Engineer: The target is a YcxB family protein from the Bacillus subtilis group.

Target sequence: MQIVYRKNERLKRKRTYTINPQGIQIKFKNSDTLFQWYKVTAVTEYKRLILMKTSSSQMILIPKRFFTFENELHSFRELVTTYGQAKKLKLQS

Starting nanobody: QVQLVESGGGLVQAEGSLRLSCLVSGDASNFYNIGWYRQAPGKQREFVARISSDGDIKYADSVRGRFTISKDNSKKTLYLQMGSLQPEDTAVYYCRLVLSDVYWGQGTQVTVSS

Backbone model:
């Protein structure tokens, strides 16, 4: 699944999250970063955001408002629980 | 708390079959899914198959049509029936249960000879 977020309504401020069986790809301006699932060590779903921690202690923050379609958050949880290898998961049902 | 114990691994010739079992002990009533994952030497652990709490089943593309996942709730046991086995299926197979935490078994070795 792919989640597109546009900040400031300018084209060069578009942020794209691609979440699939391989991992999480984040595109922003000239940056394109893939975090494969084996590198994601923890996933916690809070009220308004999702926090993911990597093996190198990096943090990935996804505001839940970025999931604009009703079933996208459910699909995210299914991807994380199916393909994710994090030892620590805390997701809302 | 929750413990997972795999069994049924072994050595088998190509095109052969094996059935893996995973015994679940403890309280697993609020799970998201339970499934099988595998890790070949020098490779990353990969998804094989899982059953979600509502009974939905998913397979990795590489095993679809050859492997069958099932469970017996009365025996608290998850199964993986593996058919048409190939040398590429050689791996340690792990049972995985997703609750609020993630539980892994110790793994069982499957070796497919040519």
């Amino acid at each position: 699944m792919q989640i597109v977020y546009r900040k400031n309504e300018r084209l060069k401020r578009k942020r794209t999250y691609t979440i699939n069986p391989q991992g999480i790809q984040i595109k922003f301006k000239n940056s394109d970063t893939l975090f494969q699932w084996y590198k994601v060590t923890a996933v916690t779903e809070y009220k308004r955001l999702i926090l993911m921690k990597t093996s190198s202690s990096q943090m990935i923050l996804i505001p839940k408002r970025f999931f604009t379609f009703e079933n996208e958050l459910h699909s995210f949880r299914e991807l994380v629980t199916t393909y994710g290898q994090a030892k620590k998961l805390k997701l809302q049902s | 708390q929750v413990q997972l114990v795999e069994s049924g691994g072994g050595l088998v010739q190509a095109e052969g079959s094996l059935r893996l079992s995973c015994l679940v002990s403890g309280d697993a009533s609020n799970f998201y899914n339970i499934g099988w994952y595998r890790q070949a030497p020098g490779k990353q652990r990969e998804f094989v198959a899982r059953i979600s709490s509502d009974g939905d089943i998913k397979y990795a593309d590489s095993v679809r049509g050859r492997f069958t996942i099932s469970k017996d709730n009365s025996k608290k046991t998850l199964y993986l029936q593996m058919g048409s086995l190939q040398p590429e299926d050689t791996a340690v197979y792990y049972c995985r249960l997703v609750l609020s935490d993630v539980y892994w078994g110790q793994g069982t070795q499957v070796t497919v000879s040519s």

Analyst: Every structure and outcome here is computed, not measured.

Engineer: The first trial is V98A+S100Y. In the binder's CDR3, Val98 rests against target Thr81, and Ser100 grazes target Leu89 and Lys90. The effect on binding?

Analyst: Predicted to impair it. The variant has no reliable placement on the target. Alanine may be too short to reach Thr81, or tyrosine too bulky.

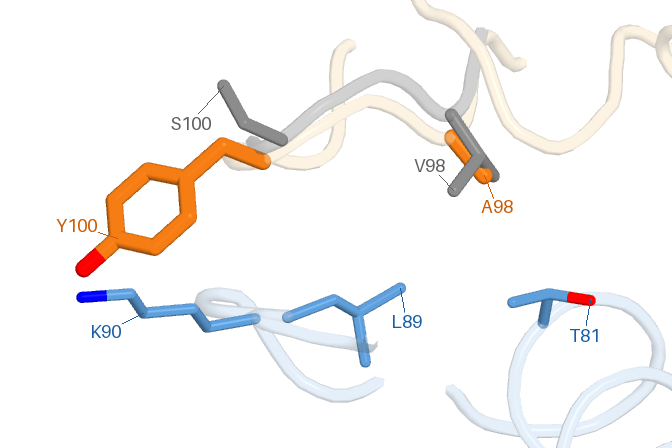
V98A+S100Y beside target Thr81, Leu89 and Lys90, with old side chains gray, new ones orange and target residues blue. The close-ups each come from a single predicted structure, whose polar contacts are dashed; the text goes by what most predictions agree on, which may be fewer bonds.

Engineer: Binder Asn33 hydrogen-bonds to target Thr81, and binder Arg96 to the target backbone at Thr81 and Gly84. Binder Ser100 and Val102 touch target Leu89. Does N33M+R96H+S100R+V102L improve the design?

Analyst: It appears not; predicted binding worsens. No clear pose emerges. Histidine may miss arginine's backbone partners, but any of these substitutions could be responsible.

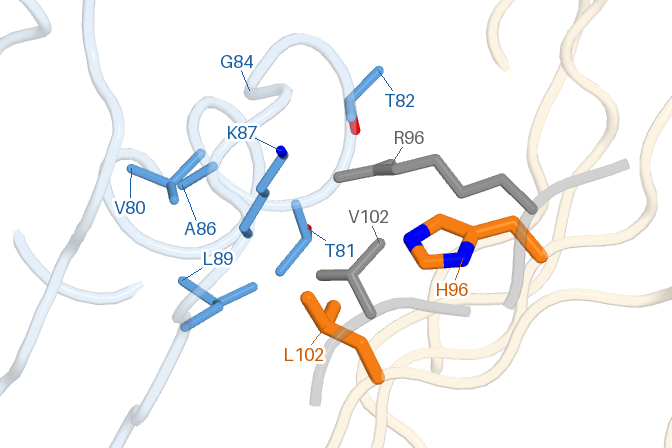
R96H+V102L near target Thr81, Gly84, Lys87 and Leu89.

Engineer: In CDR1, Tyr32 lies against target Thr81 and Leu91, bonding to the latter's backbone. Binder Asp101 brushes target Leu89. Is binding enhanced by Y32N+D101K?

Analyst: No, diminished in the prediction, and the pose is uncertain. Losing the ring's packing or reversing the CDR3 charge could explain it.

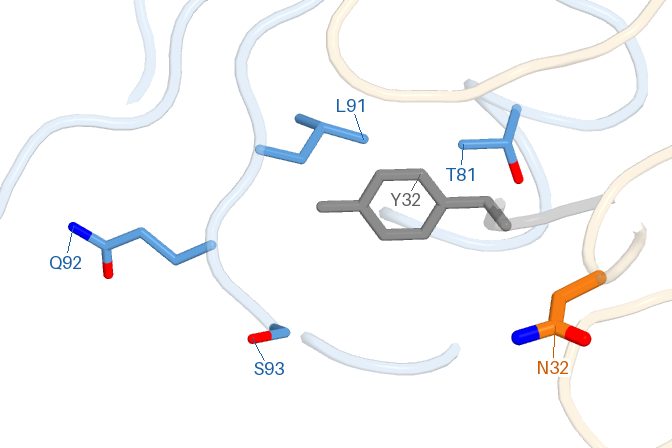
Y32N, overlaid on the earlier pose, with target Thr81, Leu91, Gln92 and Ser93.

Engineer: In CDR2, Arg50 forms a salt bridge with target Glu78 and a hydrogen bond with target Thr82. Binder Ser100 skims target Leu89 and Lys90. What does R50S+S100Q do to affinity?

Analyst: It reduces predicted affinity, leaving no dependable pose. Serine lacks arginine's charge and reach, which probably matters, though glutamine may contribute.

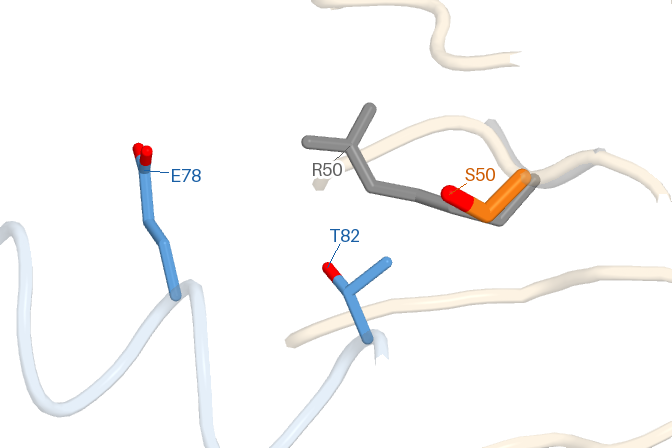
R50S with target Glu78 and Thr82.

Engineer: Binder Asn33 bonds to target Thr81's side chain and backbone, while CDR2's Ser52 has no stable contact. N33L+S52N and binding?

Analyst: Predicted to improve it, so this becomes the current lead. Leu33 nestles against target Thr81 and Thr82, and Asn52 hydrogen-bonds to target Glu78. Threonine's methyl group may suit leucine, and asparagine reaches farther than serine; either could account for the gain.

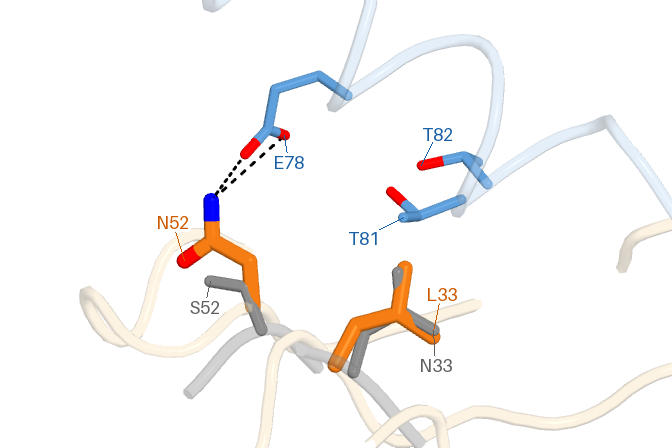
N33L+S52N with target Glu78, Thr81 and Thr82.

Engineer: CDR2's Asp56 has no regular partner, and binder Ser100 grazes target Leu89. Is the current lead improved by D56Y+S100G?

Analyst: It appears not; computed binding worsens. Tyr56 brushes target Glu78, and Gly100 bonds backbone to backbone with target Leu89. Binder Tyr32 and Tyr37 gain contacts, but binder Gln44, Phe47 and Asn52 lose theirs with target Tyr38, Tyr83 and Glu78, respectively. The losses may outweigh the gains.

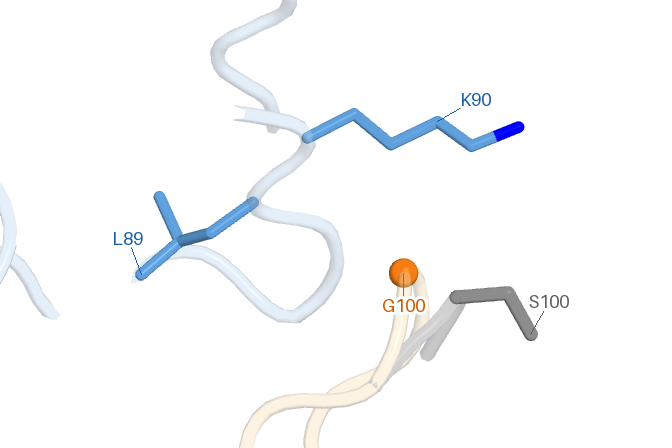
S100G with target Leu89 and Lys90, the old binder overlaid on the new pose.

Engineer: Binder Tyr32 bonds to target Leu91's backbone, and binder Leu33 covers target Thr81 and Thr82. Binder Arg50 holds target Glu78 and Thr82, while binder Lys58 skims target Tyr83. Does Y32L+L33T+R50A+K58I enhance binding?

Analyst: No, predicted binding is greatly diminished, with no trustworthy pose. Removing the salt bridge while disturbing CDR1 probably costs too much.

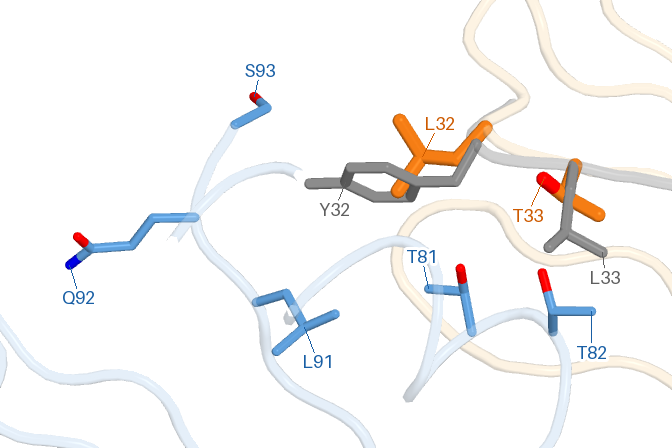
Y32L+L33T, overlaid on the earlier pose, with target Thr81, Thr82 and Leu91.

Engineer: CDR2's Ser53 makes no consistent contact, and binder Val98 now only grazes target Thr81 and Leu89. What does S53H+V98L do to affinity?

Analyst: It raises predicted affinity and becomes the current lead. Leu98 fits against both residues, plausibly filling a gap, while His53 finds no steady partner. Binder Lys58 and Trp104 gain packing on target Tyr83 and Gln85, though binder Asn52 and Val102 lose contacts.

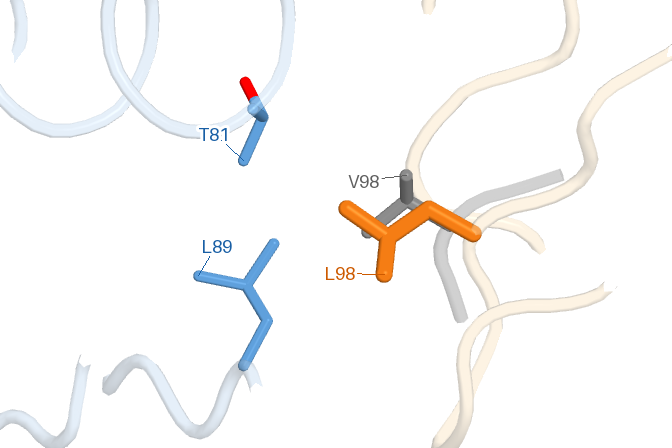
V98L with target Thr81 and Leu89.

Engineer: Binder Tyr32 now leans on target Thr81, and binder Ser100 has a backbone hydrogen bond to target Lys90. Y32F+S100N and binding?

Analyst: Predicted to impair it. Phe32 shifts to target Ser93, Asn100 has no lasting contact, and binder Trp104 leaves target Gln85. The lost Lys90 bond or missing tyrosine hydroxyl may be responsible.

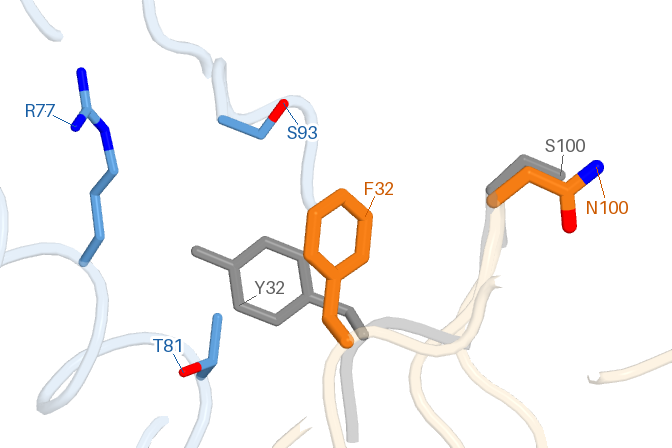
Y32F+S100N with target Arg77, Thr81 and Ser93.

Engineer: Binder Leu98 sits against target Thr81 and Leu89, and binder Ser100 bonds to target Lys90. Is the design improved by L98F+S100F?

Analyst: It appears not; modelled binding worsens sharply, and the pose is unresolved. The rings may crowd CDR3 against the target.

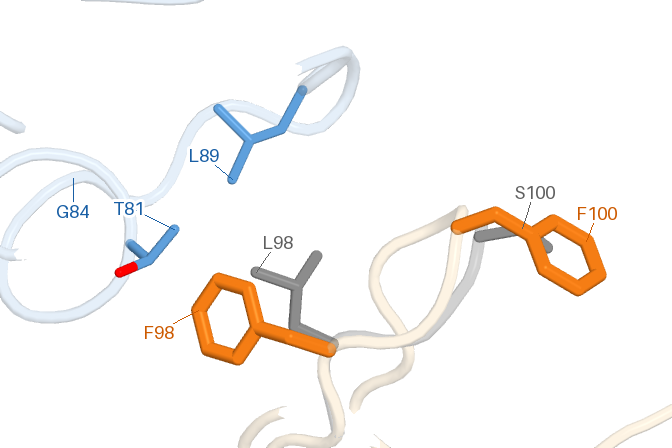
L98F+S100F, overlaid on the earlier pose, with target Thr81, Gly84 and Leu89.

Engineer: Binder Leu33 and Leu98 both touch target Thr81, and the latter also meets target Leu89. Is binding enhanced by L33H+L98F?

Analyst: No, greatly diminished in the prediction, again without a reliable pose. Phe98 recurs, suggesting a size limit, but it is never tried alone.

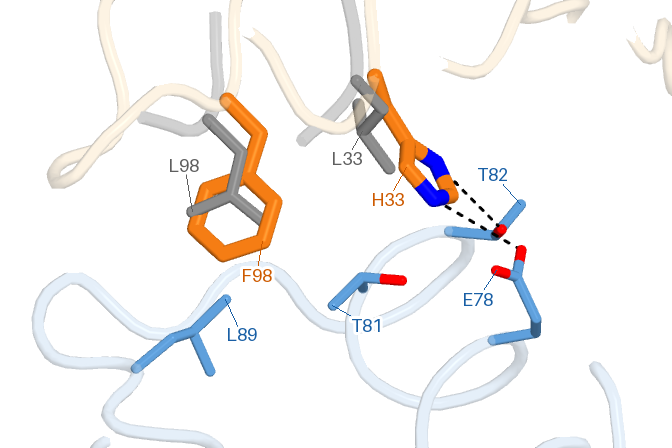
L33H+L98F with target Glu78, Thr81, Thr82 and Leu89.

Engineer: Binder Leu33 contacts target Thr81, and binder Asp56 has no stable partner. Binder Ser100 and Asp101 hold target Lys90 by a backbone bond and a salt bridge. What does L33A+D56Y+S100G+D101Y do to affinity?

Analyst: It raises predicted affinity greatly and becomes the current lead. Gly100 pairs with target Leu89's backbone, and Tyr101 lies against target Lys88. Ala33 and Tyr56 lightly touch target Thr81 and Glu78, respectively. Binder Tyr32 and Tyr37 gain bonds to the target backbone at Gln92 and Thr81, while framework Gln44 and Arg45 lose contacts.

Glycine's flexibility may let CDR3 align with the target strand. Since D56Y+S100G loses in the earlier trial, its value seems to depend on the surrounding substitutions.

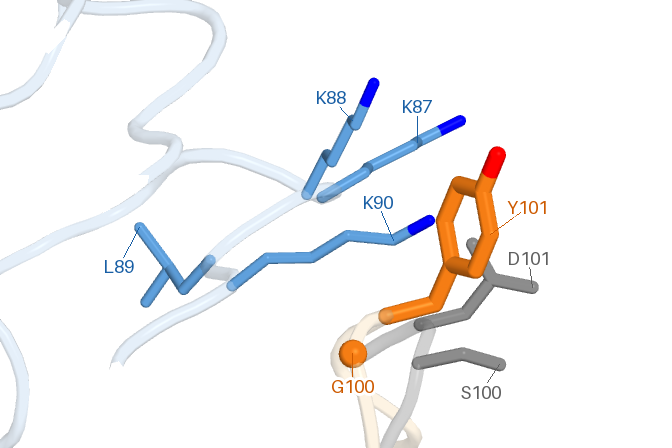
S100G+D101Y with target Lys87 through Lys90, the old binder overlaid on the new pose.

Engineer: Binder Arg50 engages target Glu78, Thr81 and Thr82, and binder Arg96 bonds to the target backbone at Thr81 and Gly84. R50L+R96Q and binding?

Analyst: Predicted to impair it severely, with no settled pose. Leucine cannot form a salt bridge, and glutamine is probably too short to replace arginine.

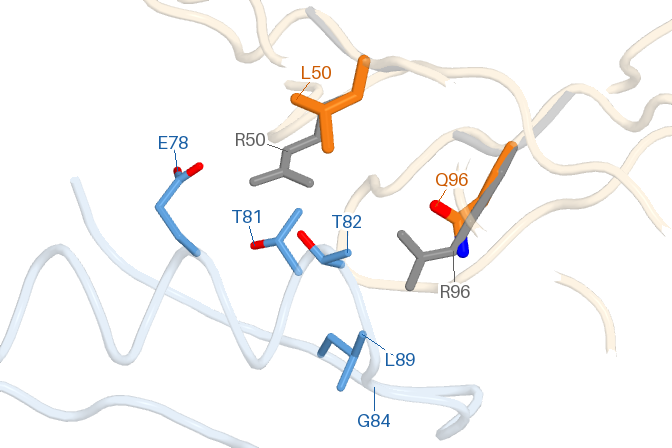
R50L+R96Q, overlaid on the earlier pose, with target Glu78, Thr81, Thr82 and Gly84.

Engineer: Starting from those same arginine contacts, is the binder improved by R50K+R96M?

Analyst: It appears not; expected binding is far worse, and placement is uncertain. Lysine keeps the charge but lacks arginine's branched end, while methionine's side chain cannot donate hydrogen bonds. Either loss could be decisive.

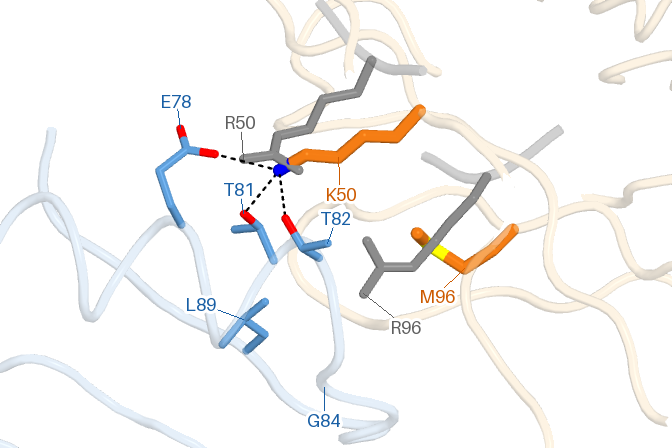
R50K+R96M with target Glu78, Thr81, Thr82 and Gly84.

Engineer: CDR1's Ile34 has no steady target contact, and binder Tyr56 just reaches target Glu78. Does I34M+Y56D enhance binding?

Analyst: No, computed binding is diminished. Met34 also lacks a partner, while Asp56 puts a negative charge near Glu78, and binder Arg50 loses target Thr81 and Thr82. Repulsion is plausible, though methionine could act indirectly.

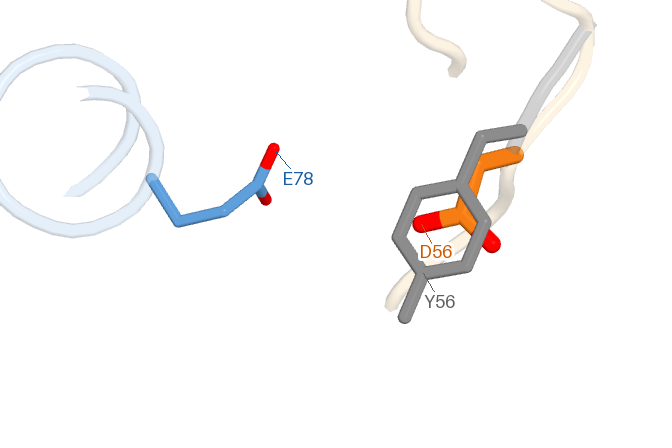
Y56D with target Glu78.

Engineer: In the current lead, Asn52 bonds to target Glu78, and Arg96 to the target backbone at Thr81 and Gly84. What does N52S+R96K do to affinity?

Analyst: It reduces predicted affinity greatly. Ser52 loses Glu78, Lys96 keeps only the Thr81 bond, and binder Val102 no longer packs against target Leu89. Lysine apparently cannot span the backbone as arginine does, though serine may share the blame.

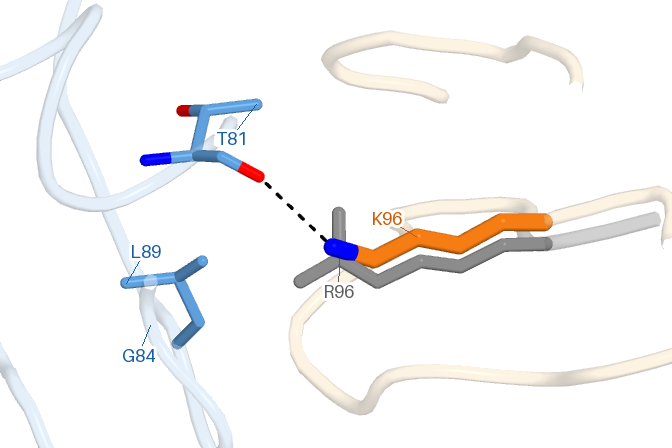
R96K with target Thr81, Gly84 and Leu89.

Engineer: Which design is best overall?

Analyst: The current lead, predicted to bind far better than the start. It carries N33A+S52N+S53H+D56Y+V98L+S100G+D101Y.

Final sequence: QVQLVESGGGLVQAEGSLRLSCLVSGDASNFYAIGWYRQAPGKQREFVARINHDGYIKYADSVRGRFTISKDNSKKTLYLQMGSLQPEDTAVYYCRLLLGYVYWGQGTQVTVSS

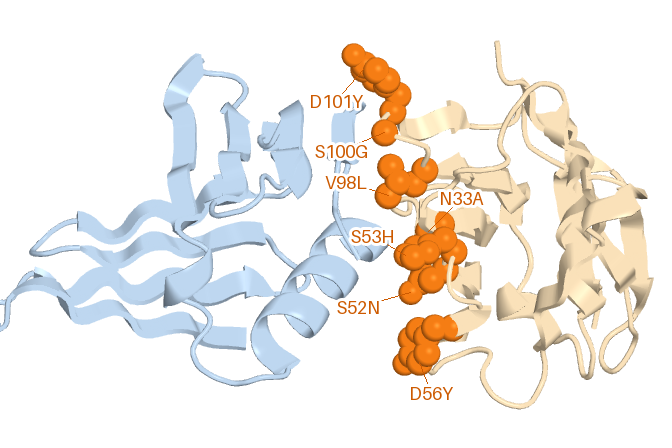
The final complex, with the target pale blue, the binder pale orange and side chains that differ from the start as orange spheres.

Engineer: What does this target want from a binder?

Analyst: Along the target helix bearing Glu78, Thr81 and Thr82, the predictions favor hydrogen-bond donors: binder Arg50 and Asn52 for the glutamate, and binder Arg96 and Tyr37 for the backbone. Framework Phe47 adds aromatic packing.

Along target Lys87 through Ser93, they favor a close fit: medium aliphatic side chains at binder positions 98 and 102, glycine at 100 for backbone pairing, and tyrosines at 32 and 101. Binder His53 rests against target Ser93, and a small residue at binder position 33 suits this combination.

They disfavor replacing either arginine, putting aromatic rings at binder positions 98 or 100, and returning aspartate to 56. Because every trial combines substitutions, each preference remains an inference.